Substitutions in a nanobody against a cysteine-rich CPCC domain protein

The surface covered by this nanobody was a patch of strands and loops on a cysteine-rich CPCC domain-containing protein from Bacillaceae, with acidic side chains set among aromatic and aliphatic ones. Nothing was measured at the bench: both the structures and the effect of each substitution were computed.

Target sequence: MLKDVCDCEFTNSFKLEADFVADPIWCNICGWNLDIDDFPLTDNLKDELYQWTKQYKKIPINEHNEIGQNLTGKVQEELGTEYRIILIPDK

Starting nanobody: QVQLQESGGGLVQAGGSLRLSCTTSGRTFGIGAMSWFRQAPGEEREFVGAINLNDGGIYYADSVKGRFTISRDNAKNTFYLQMNSLKTEDTAVYYCAATVRSPRHSRRYKRYWGQGTQVTVSS

Predicted structure:
Amino acid sequence: MLKDVCDCEFTNSFKLEADFVADPIWCNICGWNLDIDDFPLTDNLKDELYQWTKQYKKIPINEHNEIGQNLTGKVQEELGTEYRIILIPDK
Amino acid sequence: QVQLQESGGGLVQAGGSLRLSCTTSGRTFGIGAMSWFRQAPGEEREFVGAINLNDGGIYYADSVKGRFTISRDNAKNTFYLQMNSLKTEDTAVYYCAATVRSPRHSRRYKRYWGQGTQVTVSS
């Protein structure tokens, strides 16, 4: 149960989106950036997510989006089917 | 709340120049990044350029490098996009965005958007 990751009372919908200053996971309901350390993800996946964020605008867009899609799948798998996460690709 | 207002758009011939302005008002501290995006009809919004205000890094999309320049005037709370050597494919609505740190949660951000300004480049 991810009741404390967002101030939204009943959020189960997230997006993975890169930014220069923010963690990569955002609430798809209220639009606020969420603290990745509050999510029940493995340390290895969190490290991959942080590295993906650091790569934003430093590697080709198609490559960054491909990595992002793969990481979105890993996050979806670790969170389970009660939650939905989608990639917001760079363009 | 942060409010963003773009200005400076218009009609210009290919090869010409325009300077877009984005003025921030309201709560202006806590802004960590300022960005320009654009959206042409029937296309998804695409990144144009940004400045990371924490480290001063400036980034441009490959399609605009060498032609567009980002600058700011802190005294005027204004973020600029200088567009030179304009092409018809630069035609779009240009949006300013700010990534702003939460006053209540120091590790959380929200992105705020302006209403957009139209740039039309004619051949």

Numbering runs sequentially along each chain and follows no antibody scheme. Every variant was built on, and compared with, the best design so far, called the template.

1. With R107K in place, the nanobody was predicted to bind much as before. Its Arg107, in CDR3, formed salt bridges with target Asp35 and Asp37, and lysine kept both while also resting against Asp35. Either positive side chain apparently suited this acidic pair. The template was unchanged.

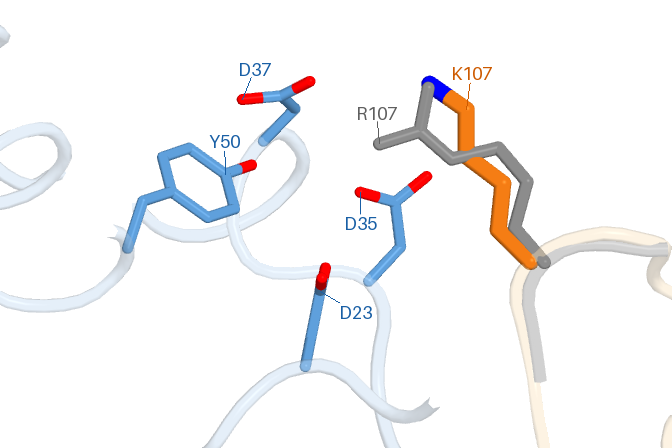
R107K near target Asp23, Asp35 and Asp37, with the old side chain gray, the new one orange and target residues blue. The close-ups each come from a single predicted structure, whose polar contacts are dashed; some don't hold up in repeat predictions, and the text doesn't count them.

2. G30A was best regarded as neutral for predicted binding. Neither glycine nor alanine at this CDR1 position made a lasting contact with the target, and the substitution was not kept.

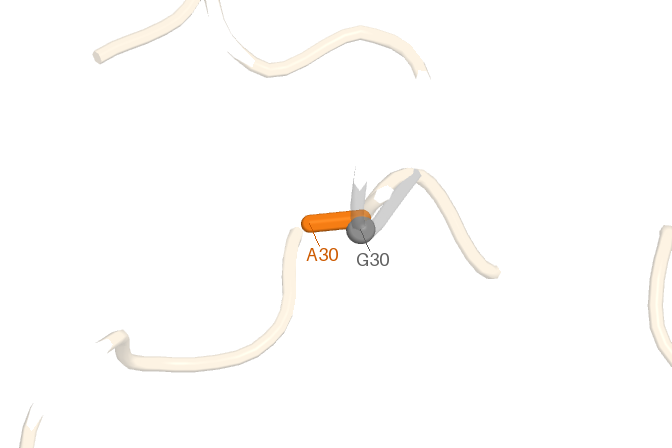
G30A, with no target residue near enough to draw.

3. Once A50M/R107K/R108Q was made, the modelled grip was looser than the template's. Binder Ala50 in CDR2 had touched target Phe20, while binder Arg108 in CDR3 had paired with target Asp7 and Asp38 and hydrogen-bonded to the Val5 backbone. The variant could not be placed reliably and was dropped. Since R107K alone had been tolerated, suspicion fell on the other two substitutions or on the combination.

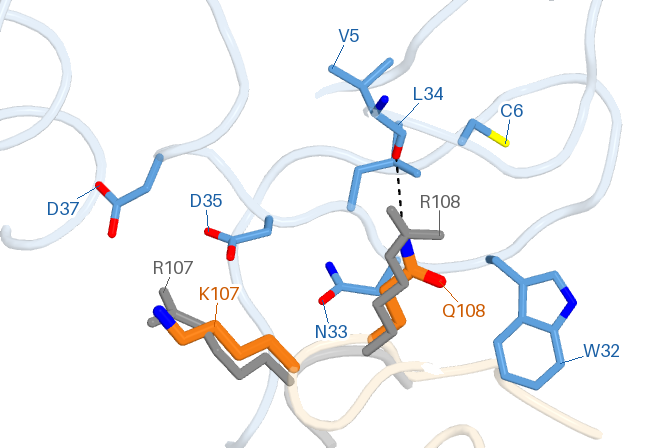
R108Q and R107K near target Val5, Asn33, Asp35 and Asp37.

4. Against the target, Y109N was predicted to perform worse than the template. This CDR3 tyrosine had lain against target Val21 and Ala22, its backbone hydrogen-bonded to that of target Asn33. Asparagine gave no dependable model of the complex, but was probably too small and polar to cover that nonpolar patch. Tyrosine stayed.

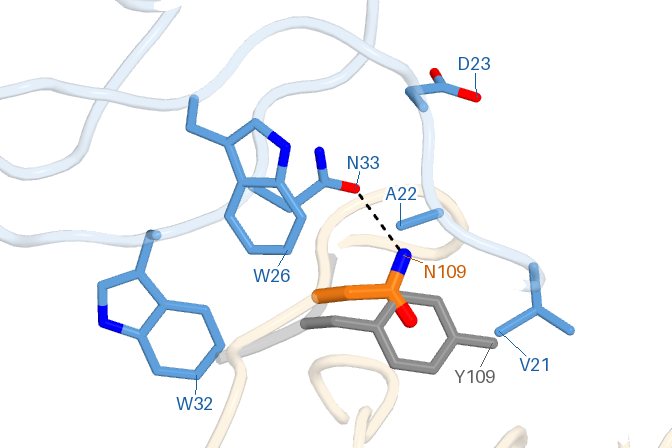
Y109N near target Val21, Ala22, Trp32 and Asn33.

5. With T99L, computed binding came out about equal to the template's. The CDR3 threonine had hydrogen-bonded to target Asp19 and touched Val21. Leucine gave up that bond but extended its packing to target Phe20 and Trp26. Elsewhere, binder Asn54 reached target Val21, and framework Phe47 lost its backbone bond to target Lys91. The gains and losses may have cancelled, and the template stood.

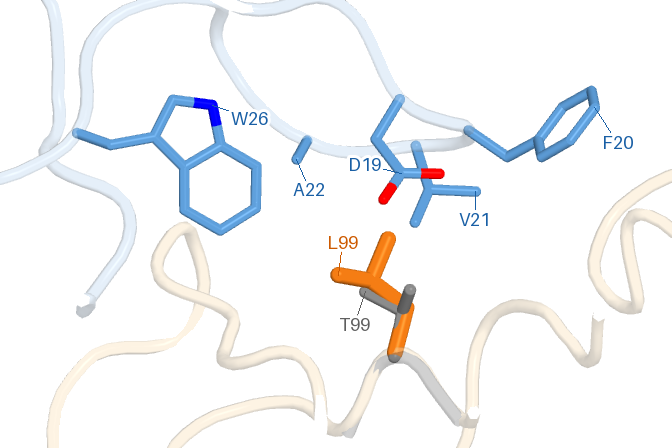
T99L near target Asp19, Phe20, Val21 and Trp26.

6. The binding prediction for R107Y/R108I/R111Y was a large loss. All three CDR3 arginines had formed salt bridges, Arg111 with target Glu17 and Asp19. No trustworthy arrangement emerged without them, and the variant was discarded. Stripping so much positive charge from a loop facing an acidic surface was the likely cause, though no single position could be blamed.

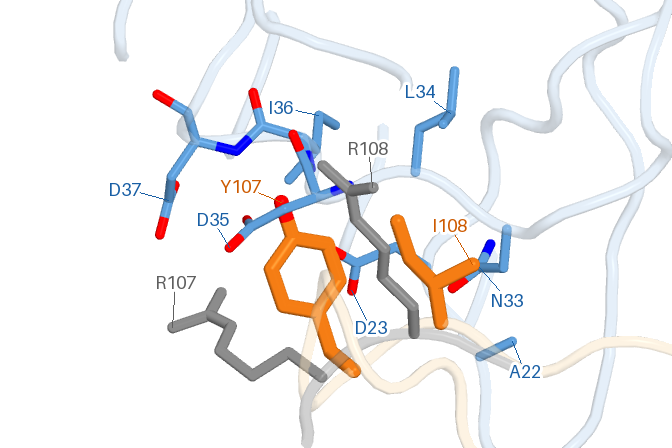
R108I and R107Y, laid onto the earlier design's pose, near target Asp23, Asn33, Asp35 and Asp37.

7. Carrying A33H/A50M/T99L, the nanobody was predicted to bind more tightly, and this became the template. In CDR1, Ala33 had touched target Phe20, whereas histidine hydrogen-bonded to target Asp19 and met Val21. Binder Met50 kept the Phe20 contact, and Leu99 lay against target Val21 and Trp26. Binder Tyr59 and Lys110 gained bonds to the backbones of target Lys57 and Cys30, respectively, although some contacts lapsed, including the backbone bond of binder Phe47. Histidine may have supplied the hydrogen bond that leucine forfeited, but its contribution was not isolated.

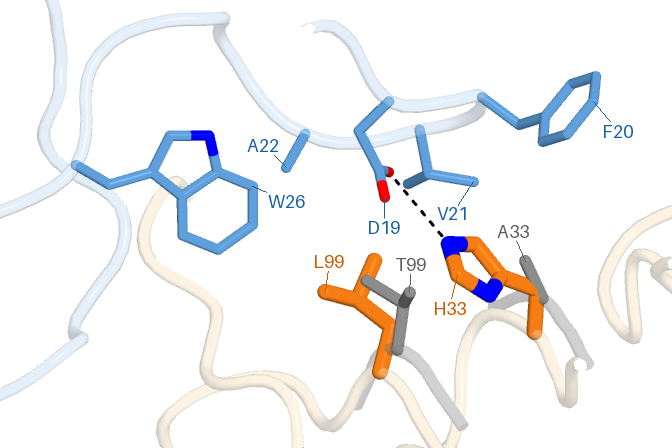
T99L and A33H near target Asp19, Phe20, Val21 and Trp26.

8. Y109D amounted to a severe downgrade in predicted binding and was rejected. The complex could not be modelled with confidence. Aspartate removed the ring that had covered target Val21 and Ala22, and its negative charge was plausibly a further liability on this acidic surface.

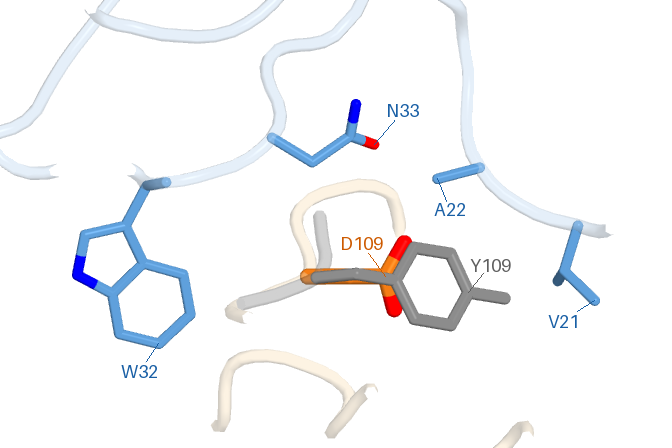
Y109D near target Val21, Ala22, Trp32 and Asn33.

9. After V100Y, the nanobody was expected to grip about as tightly as the template. Valine at this CDR3 position only grazed target Trp32, and the larger tyrosine did no more, so valine remained.

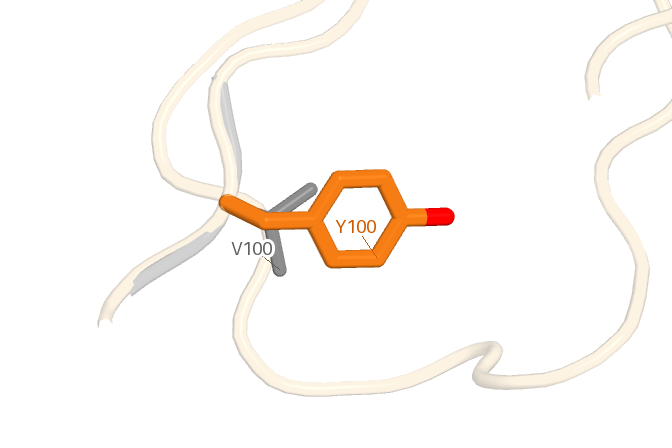
V100Y, with no target residue close enough to be shown.

10. The Y59Q/S102V/R104N/K110V variant fared worse than the template in the prediction and was set aside. In CDR2, Tyr59 had packed against target Phe20 and Lys57 and bonded to the latter's backbone. In CDR3, Ser102 and Lys110 had both touched target Trp32, the lysine also bonding to Cys30, while Arg104 had no regular partner. Losing the ring or the positive charges could have mattered, but the variant's placement was too uncertain to tell.

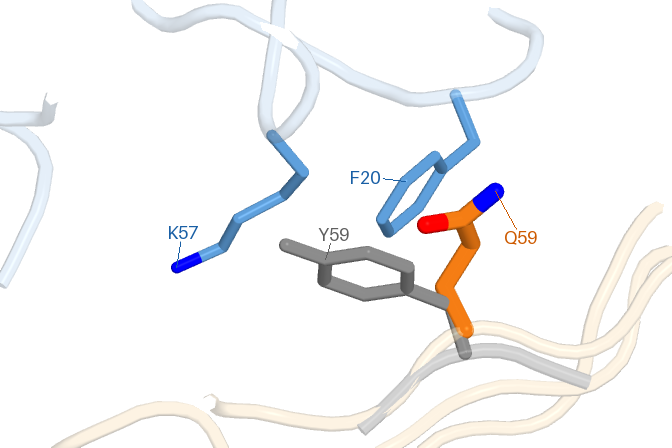
Y59Q near target Phe20 and Lys57.

11. With G30A, predicted binding came out stronger than for the template, and the substitution was kept. The CDR1 residue itself still had no persistent target contact. However, binder Phe47 regained its backbone bond to target Lys91, binder Tyr109 met target Asn33, and binder Arg111 bonded to the backbone of target Ala18. Alanine restricts a backbone more than glycine and may have steadied the loop. Given its neutrality in variant 2, any such benefit seemed to depend on the substitutions from variant 7.

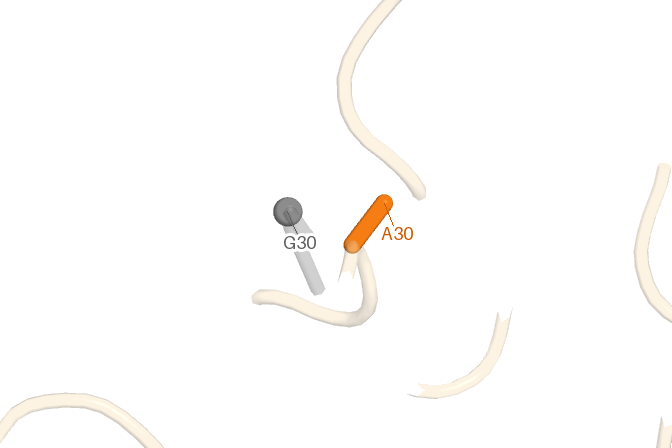
G30A, with no target residue within drawing range.

12. The computed verdict on G32A/V100Y/P103S/R108Q was a gain in binding, and all four entered the template. Binder Tyr100 now packed against target Trp32, and binder Gln108 traded a salt bridge with target Asp38 for contact with Asn33. Binder Arg111 added packing against target Glu17. CDR1 position 32 stayed out of regular contact, and Ser103 in CDR3 lost proline's glancing touch on target Trp32. V100Y alone had been neutral on an earlier template, so the credit belonged to the set.

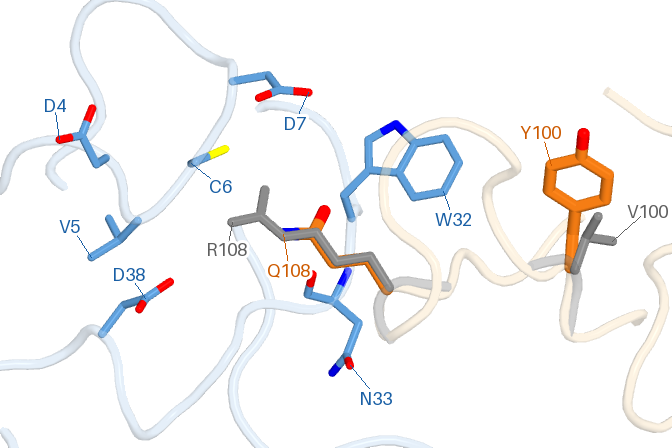
R108Q and V100Y near target Asp7, Trp32, Asn33 and Asp38.

13. With I58L introduced, the nanobody was predicted to bind more loosely, so isoleucine stayed. Neither isomer at this CDR2 position engaged the target. Yet framework Glu43 lost a salt bridge to target Lys91, and binder Tyr100 and Arg111 lost their packing on target Trp32 and Glu17, respectively. The altered branching may have shifted the fit indirectly.

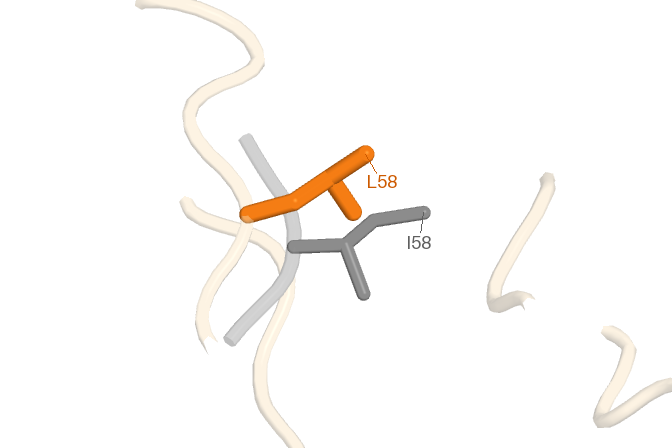
I58L, with no target residue near enough to draw.

14. N54L counted as a downgrade in modelled binding and was not kept. The CDR2 asparagine had no stable partner, whereas leucine reached target Val21, and binder His33 added packing on target Asp19. But the same contacts lapsed as in variant 13, suggesting that a local hydrophobic gain did not repay the disturbance elsewhere.

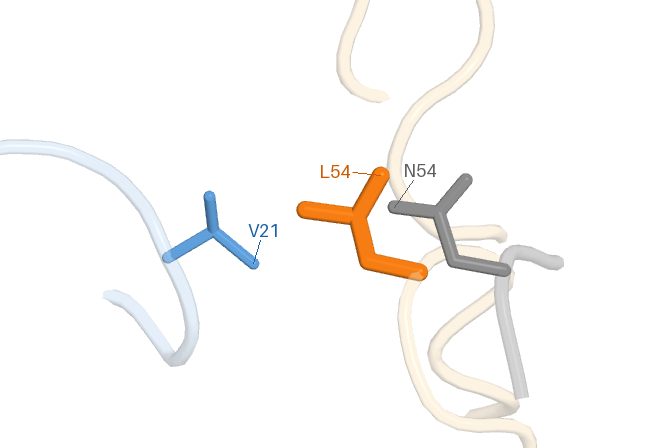
N54L beside target Val21.

15. Once Y109Q was made, the predicted grip was far looser than the template's, and tyrosine was again retained. No reliable binding geometry emerged. Glutamine is uncharged and could in principle make the same backbone bond to target Asn33, so loss of the ring over target Val21 and Ala22 best explained all three failures here.

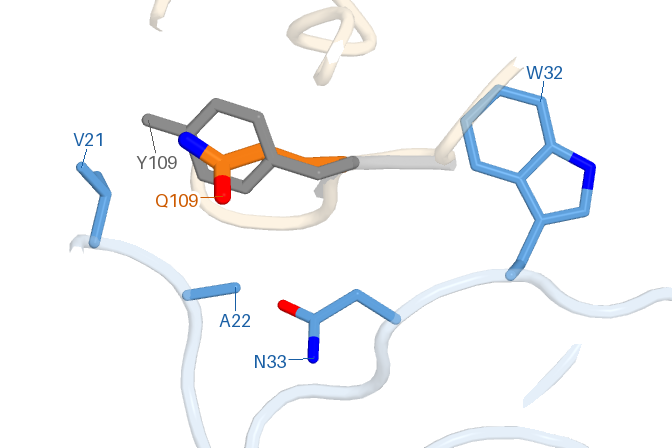
Y109Q near target Val21, Ala22, Trp32 and Asn33.

16. Against the target, M34I was predicted to perform better than the template, and it was kept. Neither side chain at this CDR1 position held a target contact, so the contacts did not explain the gain. This residue usually points into the nanobody core, where isoleucine might better support neighbouring His33.

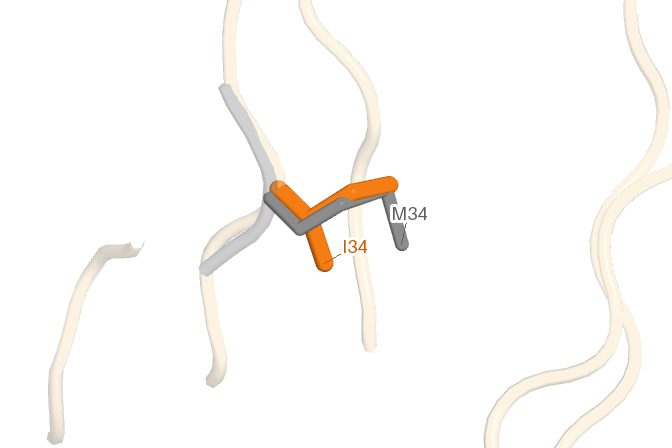
M34I, with no target residue close enough to be shown.

The best design was variant 16, carrying G30A/G32A/A33H/M34I/A50M/T99L/V100Y/P103S/R108Q. Its interface was modelled with confidence, and its predicted binding was far better than that of the starting nanobody.

Final sequence: QVQLQESGGGLVQAGGSLRLSCTTSGRTFAIAHISWFRQAPGEEREFVGMINLNDGGIYYADSVKGRFTISRDNAKNTFYLQMNSLKTEDTAVYYCAALYRSSRHSRQYKRYWGQGTQVTVSS

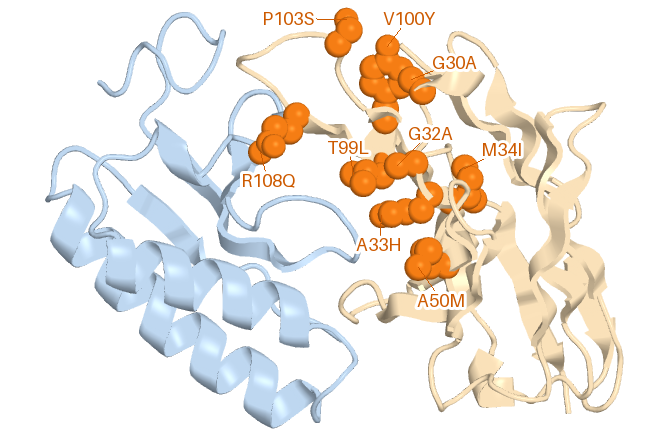
The whole final complex, with the target pale blue, the binder pale orange and side chains that differ from the start as orange spheres.

Overall, the predictions favored nonpolar packing over target Phe20, Val21, Ala22, Trp26 and Trp32. The clearest requirement was binder Tyr109, where every smaller polar replacement did harm. In the final model, binder Phe47, Met50 and Tyr59 surrounded target Phe20, binder Leu99 covered target Val21 and Trp26, and binder Tyr100 met target Trp32. Hydrogen-bonding side chains also fitted, with binder His33 reaching target Asp19 and binder Gln108 reaching target Asp23. The new residues among these improved predicted binding only as parts of combinations.

The models also favored a positively charged CDR3. Its Arg111 paired with target Glu17 and Asp19, and its Arg104 and Arg107 ended up at target Asp7, although the charge at binder position 108 proved dispensable. Away from direct contact, they preferred Ala30 and Ile34 in the remodelled CDR1, and Ile58 in CDR2. The changes they disfavored were removing the Tyr109 ring, stripping several CDR3 charges at once, and placing leucine at binder position 54 or 58.